User: How does a nanobody grip a surface that mixes acidic side chains, which are costly to strip of water, with exposed aromatic rings? The target is a lipocalin-like domain-containing protein from Pedobacter.

Target sequence: MTSCKKEPTQSDFEGLWTVTEVELYNPPSTTAYPSAEGEYGTLNISFQSDRQATLRLQMYDKSQRLRIDESYPATYTTDQDGDPVFKADDGTLIAAIFDLEIDFYGIRGARIAAKK

Starting nanobody: QVQLVESGGGLVQAGDSLRLSCAASGRDSRRRPMGWFRQALGKEREFVAVISGRGGITYYTDSVKGRFTISRDNAKNTVYLQMNSLKPEDTAVYYCARGKGRRMSDMIDSNAPKYWGQGTQVTVSS

Folding the sequences together gives this model.
Amino acid sequence: MTSCKKEPTQSDFEGLWTVTEVELYNPPSTTAYPSAEGEYGTLNISFQSDRQATLRLQMYDKSQRLRIDESYPATYTTDQDGDPVFKADDGTLIAAIFDLEIDFYGIRGARIAAKK
Amino acid sequence: QVQLVESGGGLVQAGDSLRLSCAASGRDSRRRPMGWFRQALGKEREFVAVISGRGGITYYTDSVKGRFTISRDNAKNTVYLQMNSLKPEDTAVYYCARGKGRRMSDMIDSNAPKYWGQGTQVTVSS
Repeated sequence: MTSCKKEPTQSDFEGLWTVTEVELYNPPSTTAYPSAEGEYGTLNISFQSDRQATLRLQMYDKSQRLRIDESYPATYTTDQDGDPVFKADDGTLIAAIFDLEIDFYGIRGARIAAKK
Repeated sequence: QVQLVESGGGLVQAGDSLRLSCAASGRDSRRRPMGWFRQALGKEREFVAVISGRGGITYYTDSVKGRFTISRDNAKNTVYLQMNSLKPEDTAVYYCARGKGRRMSDMIDSNAPKYWGQGTQVTVSS
């Protein structure tokens, strides 16, 4: 018998995640969120099936105006380490979860971290 | 508890290629950014290249763009630096480094990486 320890399920990850950090890559720089100026963001994960999900990124400026509102269809699976991952149809990594923190890669040139 | 072991250095002529390898140990290394720094005799250690923990995102110092390529094989927990069109000014001890966290931006400052290898000498003769 394999271990009976329960793997995280979709319900553990579904819902609203609060953006904590945005890292740009060229050149590399990091900004904590919410920012000192009041910028903030959310990442919402919804599941349509046991393998299909939508990740919705919403980013607000310092005046609380919505500046990014984009949705990313993804396939939910696990990687070789058992980490939940979300991939586009072409296999591109959209997001990965470790230790209840998510890294989101759907915006080219950035890593967006969030916590539930 | 993280150990980084570089290999692949040597003496080559200008225009030659070398591939450096960095074997990493320890839990979570493949989730963390890893990179290369170099230190020429009499100079400060300087950033060369970094690769993200996931997503394959790379960034290079200007002097090596187009000539050097960083890559990783997470199944082997190994990071590579392919160095093409080597120049005498590339002569240095090359160090593999790993950050503590997930930020690539912490890997471009020579004082920020937490874990370092012992270094491998690359010498490019004219």

Model: In principle, buried charges need partners and rings need close packing. Every structure and outcome here is a computed prediction, not a measurement. Numbering runs sequentially along each chain, without an antibody scheme.

User: What does changing the binder's serine 105 to isoleucine do?

Model: This CDR3 serine hydrogen-bonds to the target's Glu23 and Thr30 and lies against Pro28 and Ser29. Predicted binding is essentially unchanged, so the starting design remains the incumbent. Isoleucine keeps the backbone bond to Glu23 and the Pro28 contact, suggesting that the hydroxyl is dispensable.

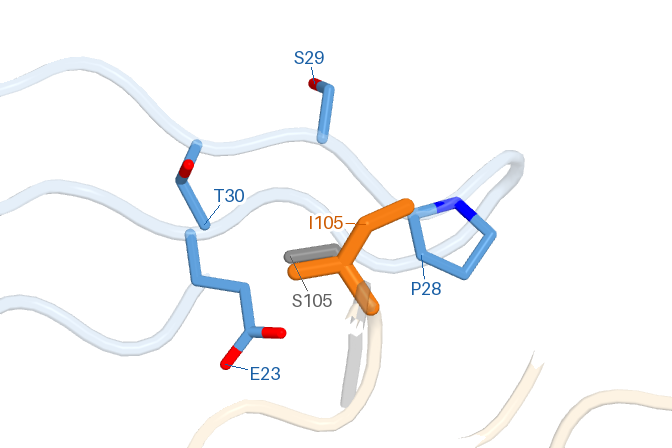
Serine 105 to isoleucine beside Glu23, Pro28, Ser29 and Thr30, with the old side chain gray, the new one orange and target residues blue. Throughout, dashed lines are the polar contacts of just the one model drawn; some don't hold up in repeat predictions, and the text doesn't count them.

User: And isoleucine 57 to serine, in CDR2?

Model: The isoleucine rests on the target's Tyr25. Predicted affinity increases, and this mutant becomes the incumbent. Serine still touches Tyr25, and the binder's Ser52 joins it, perhaps because a smaller side chain lets the loop settle closer.

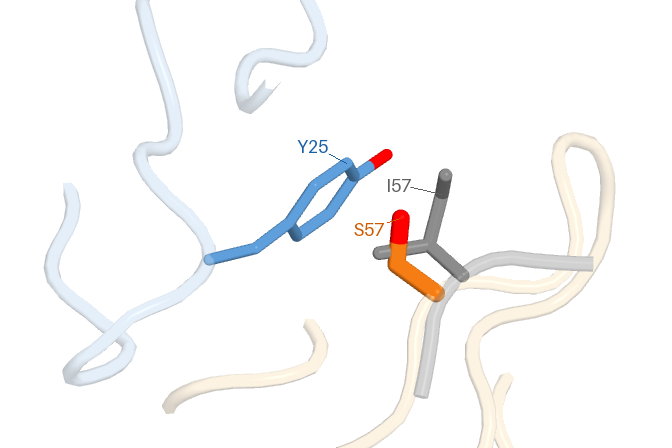
Isoleucine 57 to serine, with the target's Tyr25.

User: What about arginine 30 to leucine with arginine 54 to asparagine?

Model: Arg30, in CDR1, forms a salt bridge with the target's Asp81. Arg54, in CDR2, pairs with the target's Asp79 and Asp83 and contacts Leu93, Ala96 and Tyr105. Computed binding goes down. Leucine touches the target's Gln80, and asparagine retains only Tyr105. Lost charge pairing is a likely cause, though either change could be responsible.

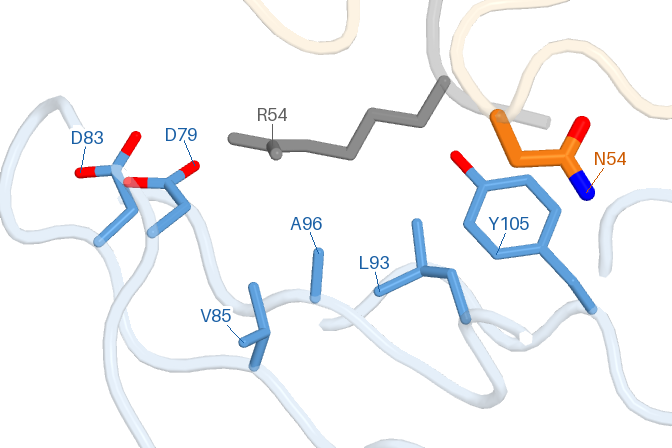
Arginine 54 to asparagine, with the target's Asp79, Asp83, Leu93 and Tyr105.

User: Suppose serine 52 to arginine accompanies serine 105 to aspartate?

Model: Ser52 touches the target's Tyr25, while Ser105 meets its Glu23, Pro28 and Ser29. The mutant ranks far lower, and no reliable binding arrangement emerges. Arginine might crowd the site, or aspartate might repel Glu23, but both explanations are conjecture.

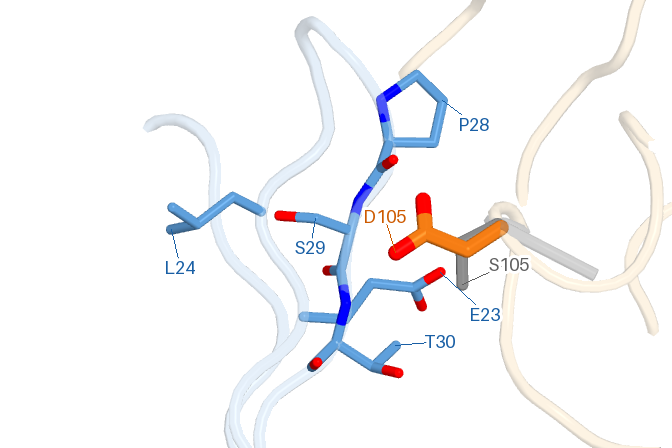
Serine 105 to aspartate, overlaid on the earlier design's pose near the target's Glu23, Pro28 and Thr30.

User: How about arginine 54 to isoleucine plus arginine 102 to serine?

Model: Arg54 bridges to the target's Asp79 and Asp83, and CDR3's Arg102 to its Glu101 and Asp103. Predicted binding is greatly reduced. Isoleucine contacts the target's Leu93 and Tyr105, and serine hydrogen-bonds to Asp103 and Arg111. These neutral contacts apparently cannot replace both sets of salt bridges.

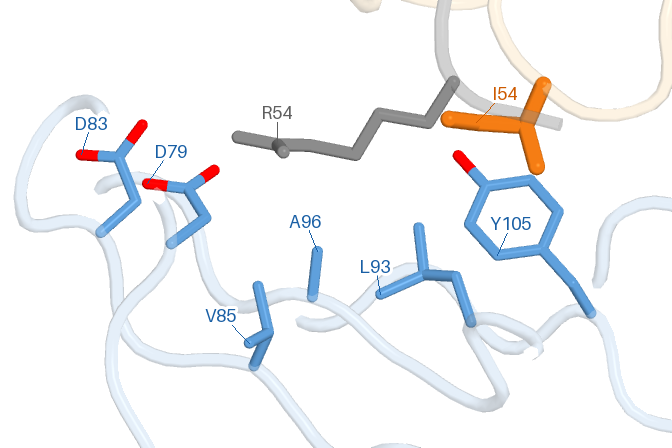
Arginine 54 to isoleucine, with the target's Asp79, Asp83, Leu93 and Tyr105.

User: And serine 29 to isoleucine with arginine 54 to serine?

Model: CDR1's Ser29 has no lasting target contact, while Arg54 spans the two aspartates and the neighboring hydrophobic patch. Predicted affinity decreases sharply. The binder shifts, Ile29 finds no steady partner, and Ser54 keeps only the target's Tyr105. Losing arginine plausibly matters, though this pair does not isolate it.

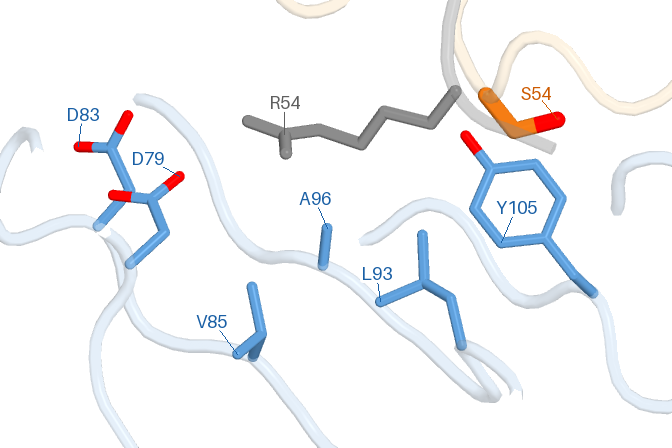
Arginine 54 to serine, with the target's Asp79, Asp83, Ala96 and Tyr105.

User: What if serine 105 to isoleucine comes with methionine 107 to valine?

Model: Ser105 sits by the target's Glu23, Pro28 and Ser29, and Met107, also in CDR3, makes no consistent contact. Computed binding goes up, so both changes enter the incumbent. Isoleucine keeps the backbone bond and packs against Glu23, Pro28 and Thr30, while valine stays unengaged. Isoleucine alone was neutral in the starting design, so its packing may depend on Val107 or Ser57.

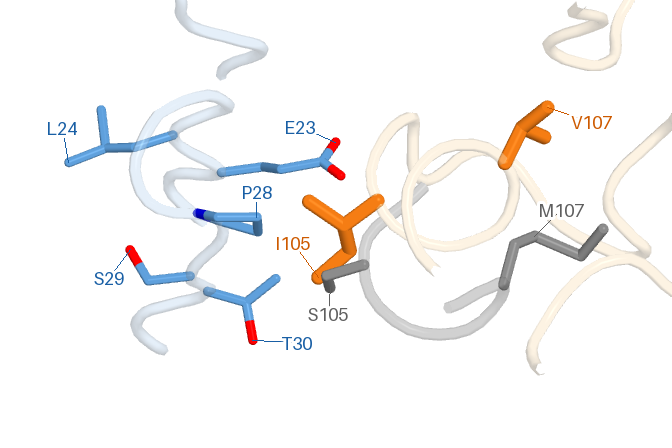
Serine 105 to isoleucine and methionine 107 to valine, with the target's Glu23, Pro28 and Thr30.

User: How does glycine 56 to proline fare?

Model: This CDR2 glycine grazes the target's Leu93 and Tyr105. The mutant ranks much lower. Proline makes no stable contact, and the binder's Ser57 loses its hydrogen bond to the target's Tyr25. Proline's ring may forbid a backbone shape the loop needs.

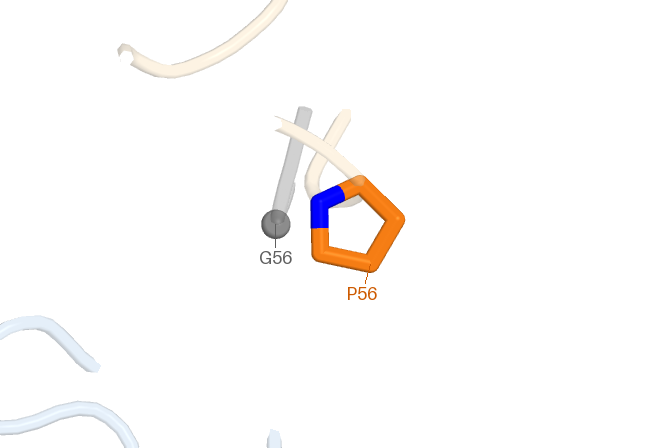
Glycine 56 to proline, with the old binder overlaid on the new pose and no target residue near enough to draw.

User: And arginine 32 to tyrosine?

Model: Arg32, in CDR1, has no regular partner on the target. Predicted binding is reduced. Tyrosine has none either, and although the binder's Tyr59 loses a hydrogen bond to the target's Asn26, the contacts offer no clear explanation.

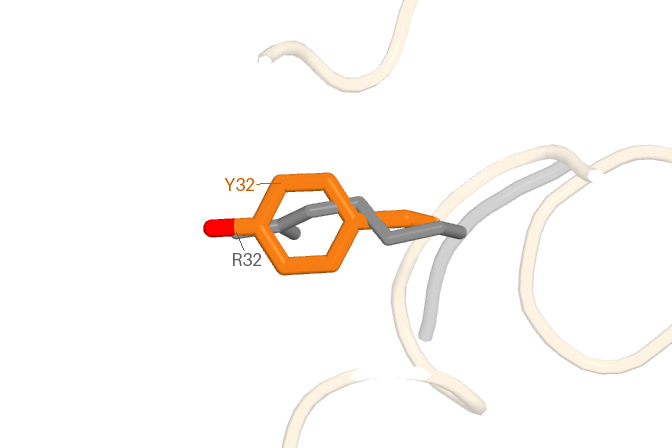
Arginine 32 to tyrosine, with no target residue within drawing range.

User: What about arginine 31 to methionine with methionine 104 to valine?

Model: CDR1's Arg31 pairs with the target's Asp83 and leans on Phe98. CDR3's Met104 bonds through its backbone to the target's Glu23 and touches Tyr25. Computed binding goes down steeply. The replacements preserve all these contacts except the salt bridge, making that the main suspect, although valine could contribute.

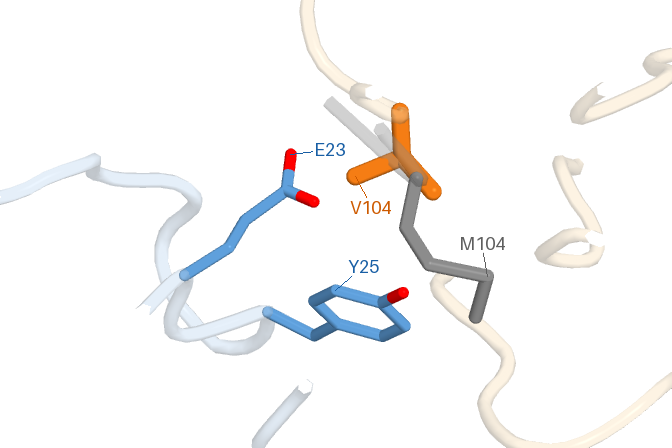
Methionine 104 to valine, with the target's Glu23 and Tyr25.

User: What happens with arginine 54 to tyrosine alone?

Model: Here Arg54 bridges to the target's Asp79 and Asp83 and lies along Leu93 and Ala96. Predicted affinity decreases substantially. Tyrosine hydrogen-bonds to Asp79 and covers the target's Leu93, Ala96 and Tyr105. With packing retained, the loss points to positive charge, consistent with every earlier replacement here.

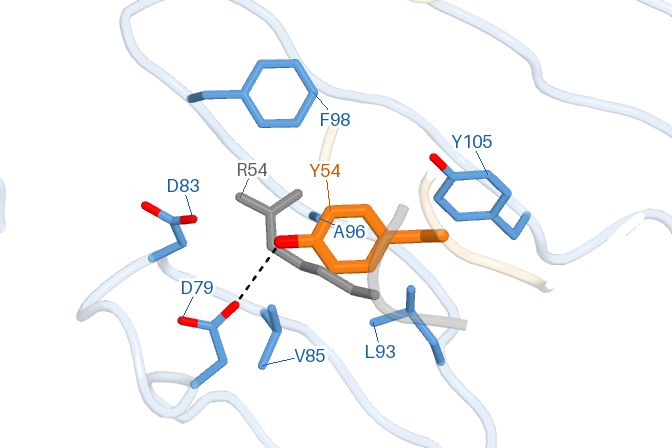
Arginine 54 to tyrosine, with the target's Asp79, Asp83, Leu93, Ala96 and Tyr105.

User: And serine 52 to tryptophan?

Model: In the incumbent, Ser52 touches the target's Tyr105. This mutant ranks far lower. Tryptophan reaches the target's Tyr25, Tyr105 and Arg111, but the binder's Ser57 and Tyr59 lose contacts with Tyr25. Bulk probably displaces these neighbors, which would also fit the earlier mutant carrying arginine here.

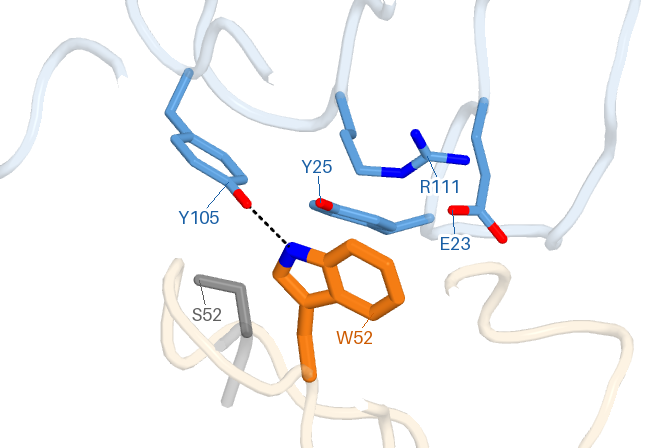
Serine 52 to tryptophan, with the target's Tyr25, Tyr105 and Arg111.

User: How about serine 57 to alanine with aspartate 109 to threonine?

Model: Ser57 hydrogen-bonds to the target's Tyr25 and also touches Tyr105, while CDR3's Asp109 lacks a steady contact. Predicted binding is improved, and the incumbent takes both changes. Alanine keeps the Tyr105 contact, and threonine brushes the target's Pro28. The binder's Arg54 now pairs with the target's Glu101 and Asp103, while Arg30 releases Asp81. That rearrangement may help, as may shedding negative charge near an acidic surface, but neither change can be credited alone.

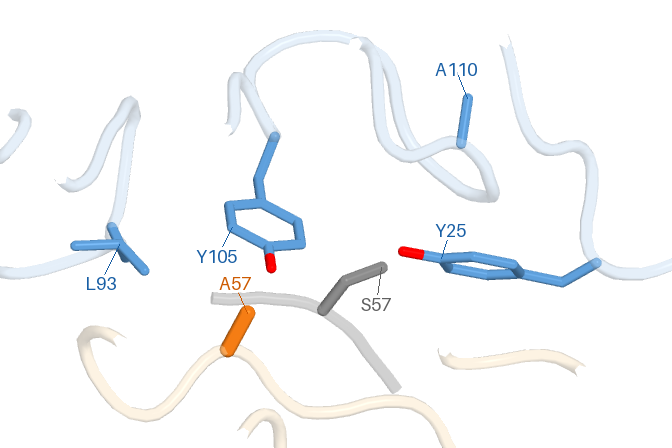
Serine 57 to alanine, with the target's Tyr25, Leu93 and Tyr105.

User: And aspartate 28 to glycine with arginine 32 to tyrosine?

Model: Neither CDR1 residue holds a persistent target contact. Computed binding goes down markedly. Glycine skims the target's Asp81 and tyrosine its Phe98, while the binder's Arg54 loses its new salt bridges. The effect is probably indirect, and the tyrosine was already unfavorable by itself.

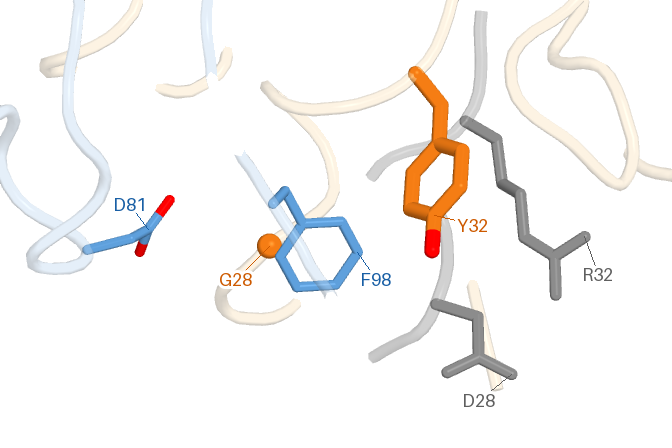
Aspartate 28 to glycine and arginine 32 to tyrosine, with the target's Asp81 and Phe98.

User: What does glycine 55 to valine do?

Model: This CDR2 glycine lightly touches the target's Asp79, Val85, Leu93 and Ala96. Predicted affinity decreases greatly. Valine only grazes Asp79 and Leu93, and the binder's Arg54 parts from the target's Glu101 and Asp103. A branched side chain may distort the turn that positions this arginine.

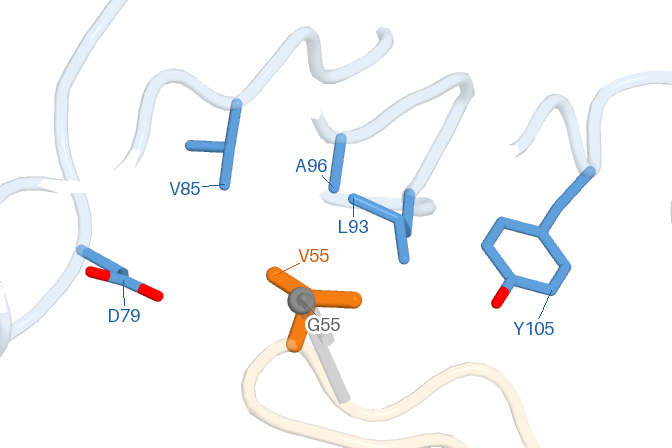
Glycine 55 to valine, with the target's Asp79, Val85, Leu93 and Ala96.

User: Which design ranks highest overall?

Model: The incumbent carrying Ala57, Ile105, Val107 and Thr109. It ranks far above the start, with a confidently predicted interface.

Final nanobody: QVQLVESGGGLVQAGDSLRLSCAASGRDSRRRPMGWFRQALGKEREFVAVISGRGGATYYTDSVKGRFTISRDNAKNTVYLQMNSLKPEDTAVYYCARGKGRRMIDVITSNAPKYWGQGTQVTVSS

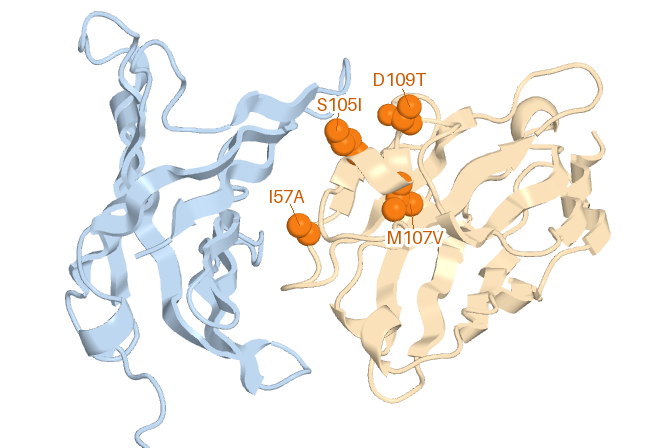
The final complex, with the target pale blue, the binder pale orange and side chains that differ from the start as orange spheres.

User: So what does this target want from a binder?

Model: The predictions favor arginines facing its acidic residues. The binder's Arg31 meets the target's Asp83, Arg54 and Arg102 share Glu101 and Asp103, and Arg103 meets Glu21. The evidence is clearest for Arg54, whereas Arg103 is untested.

In the modelled complex, the binder's Met104 and Ile105 bond through their backbones to the target's Glu23 and, with Tyr59 and Ile108, pack around its Tyr25. The framework's Arg72 and Asn74 add hydrogen bonds to the target's Gln80.

The predictions also favor small side chains at binder positions 52 and 57, and glycines at 55 and 56. They argue against neutral replacements for Arg54, tyrosine at 32 and, less certainly, aspartate at 105.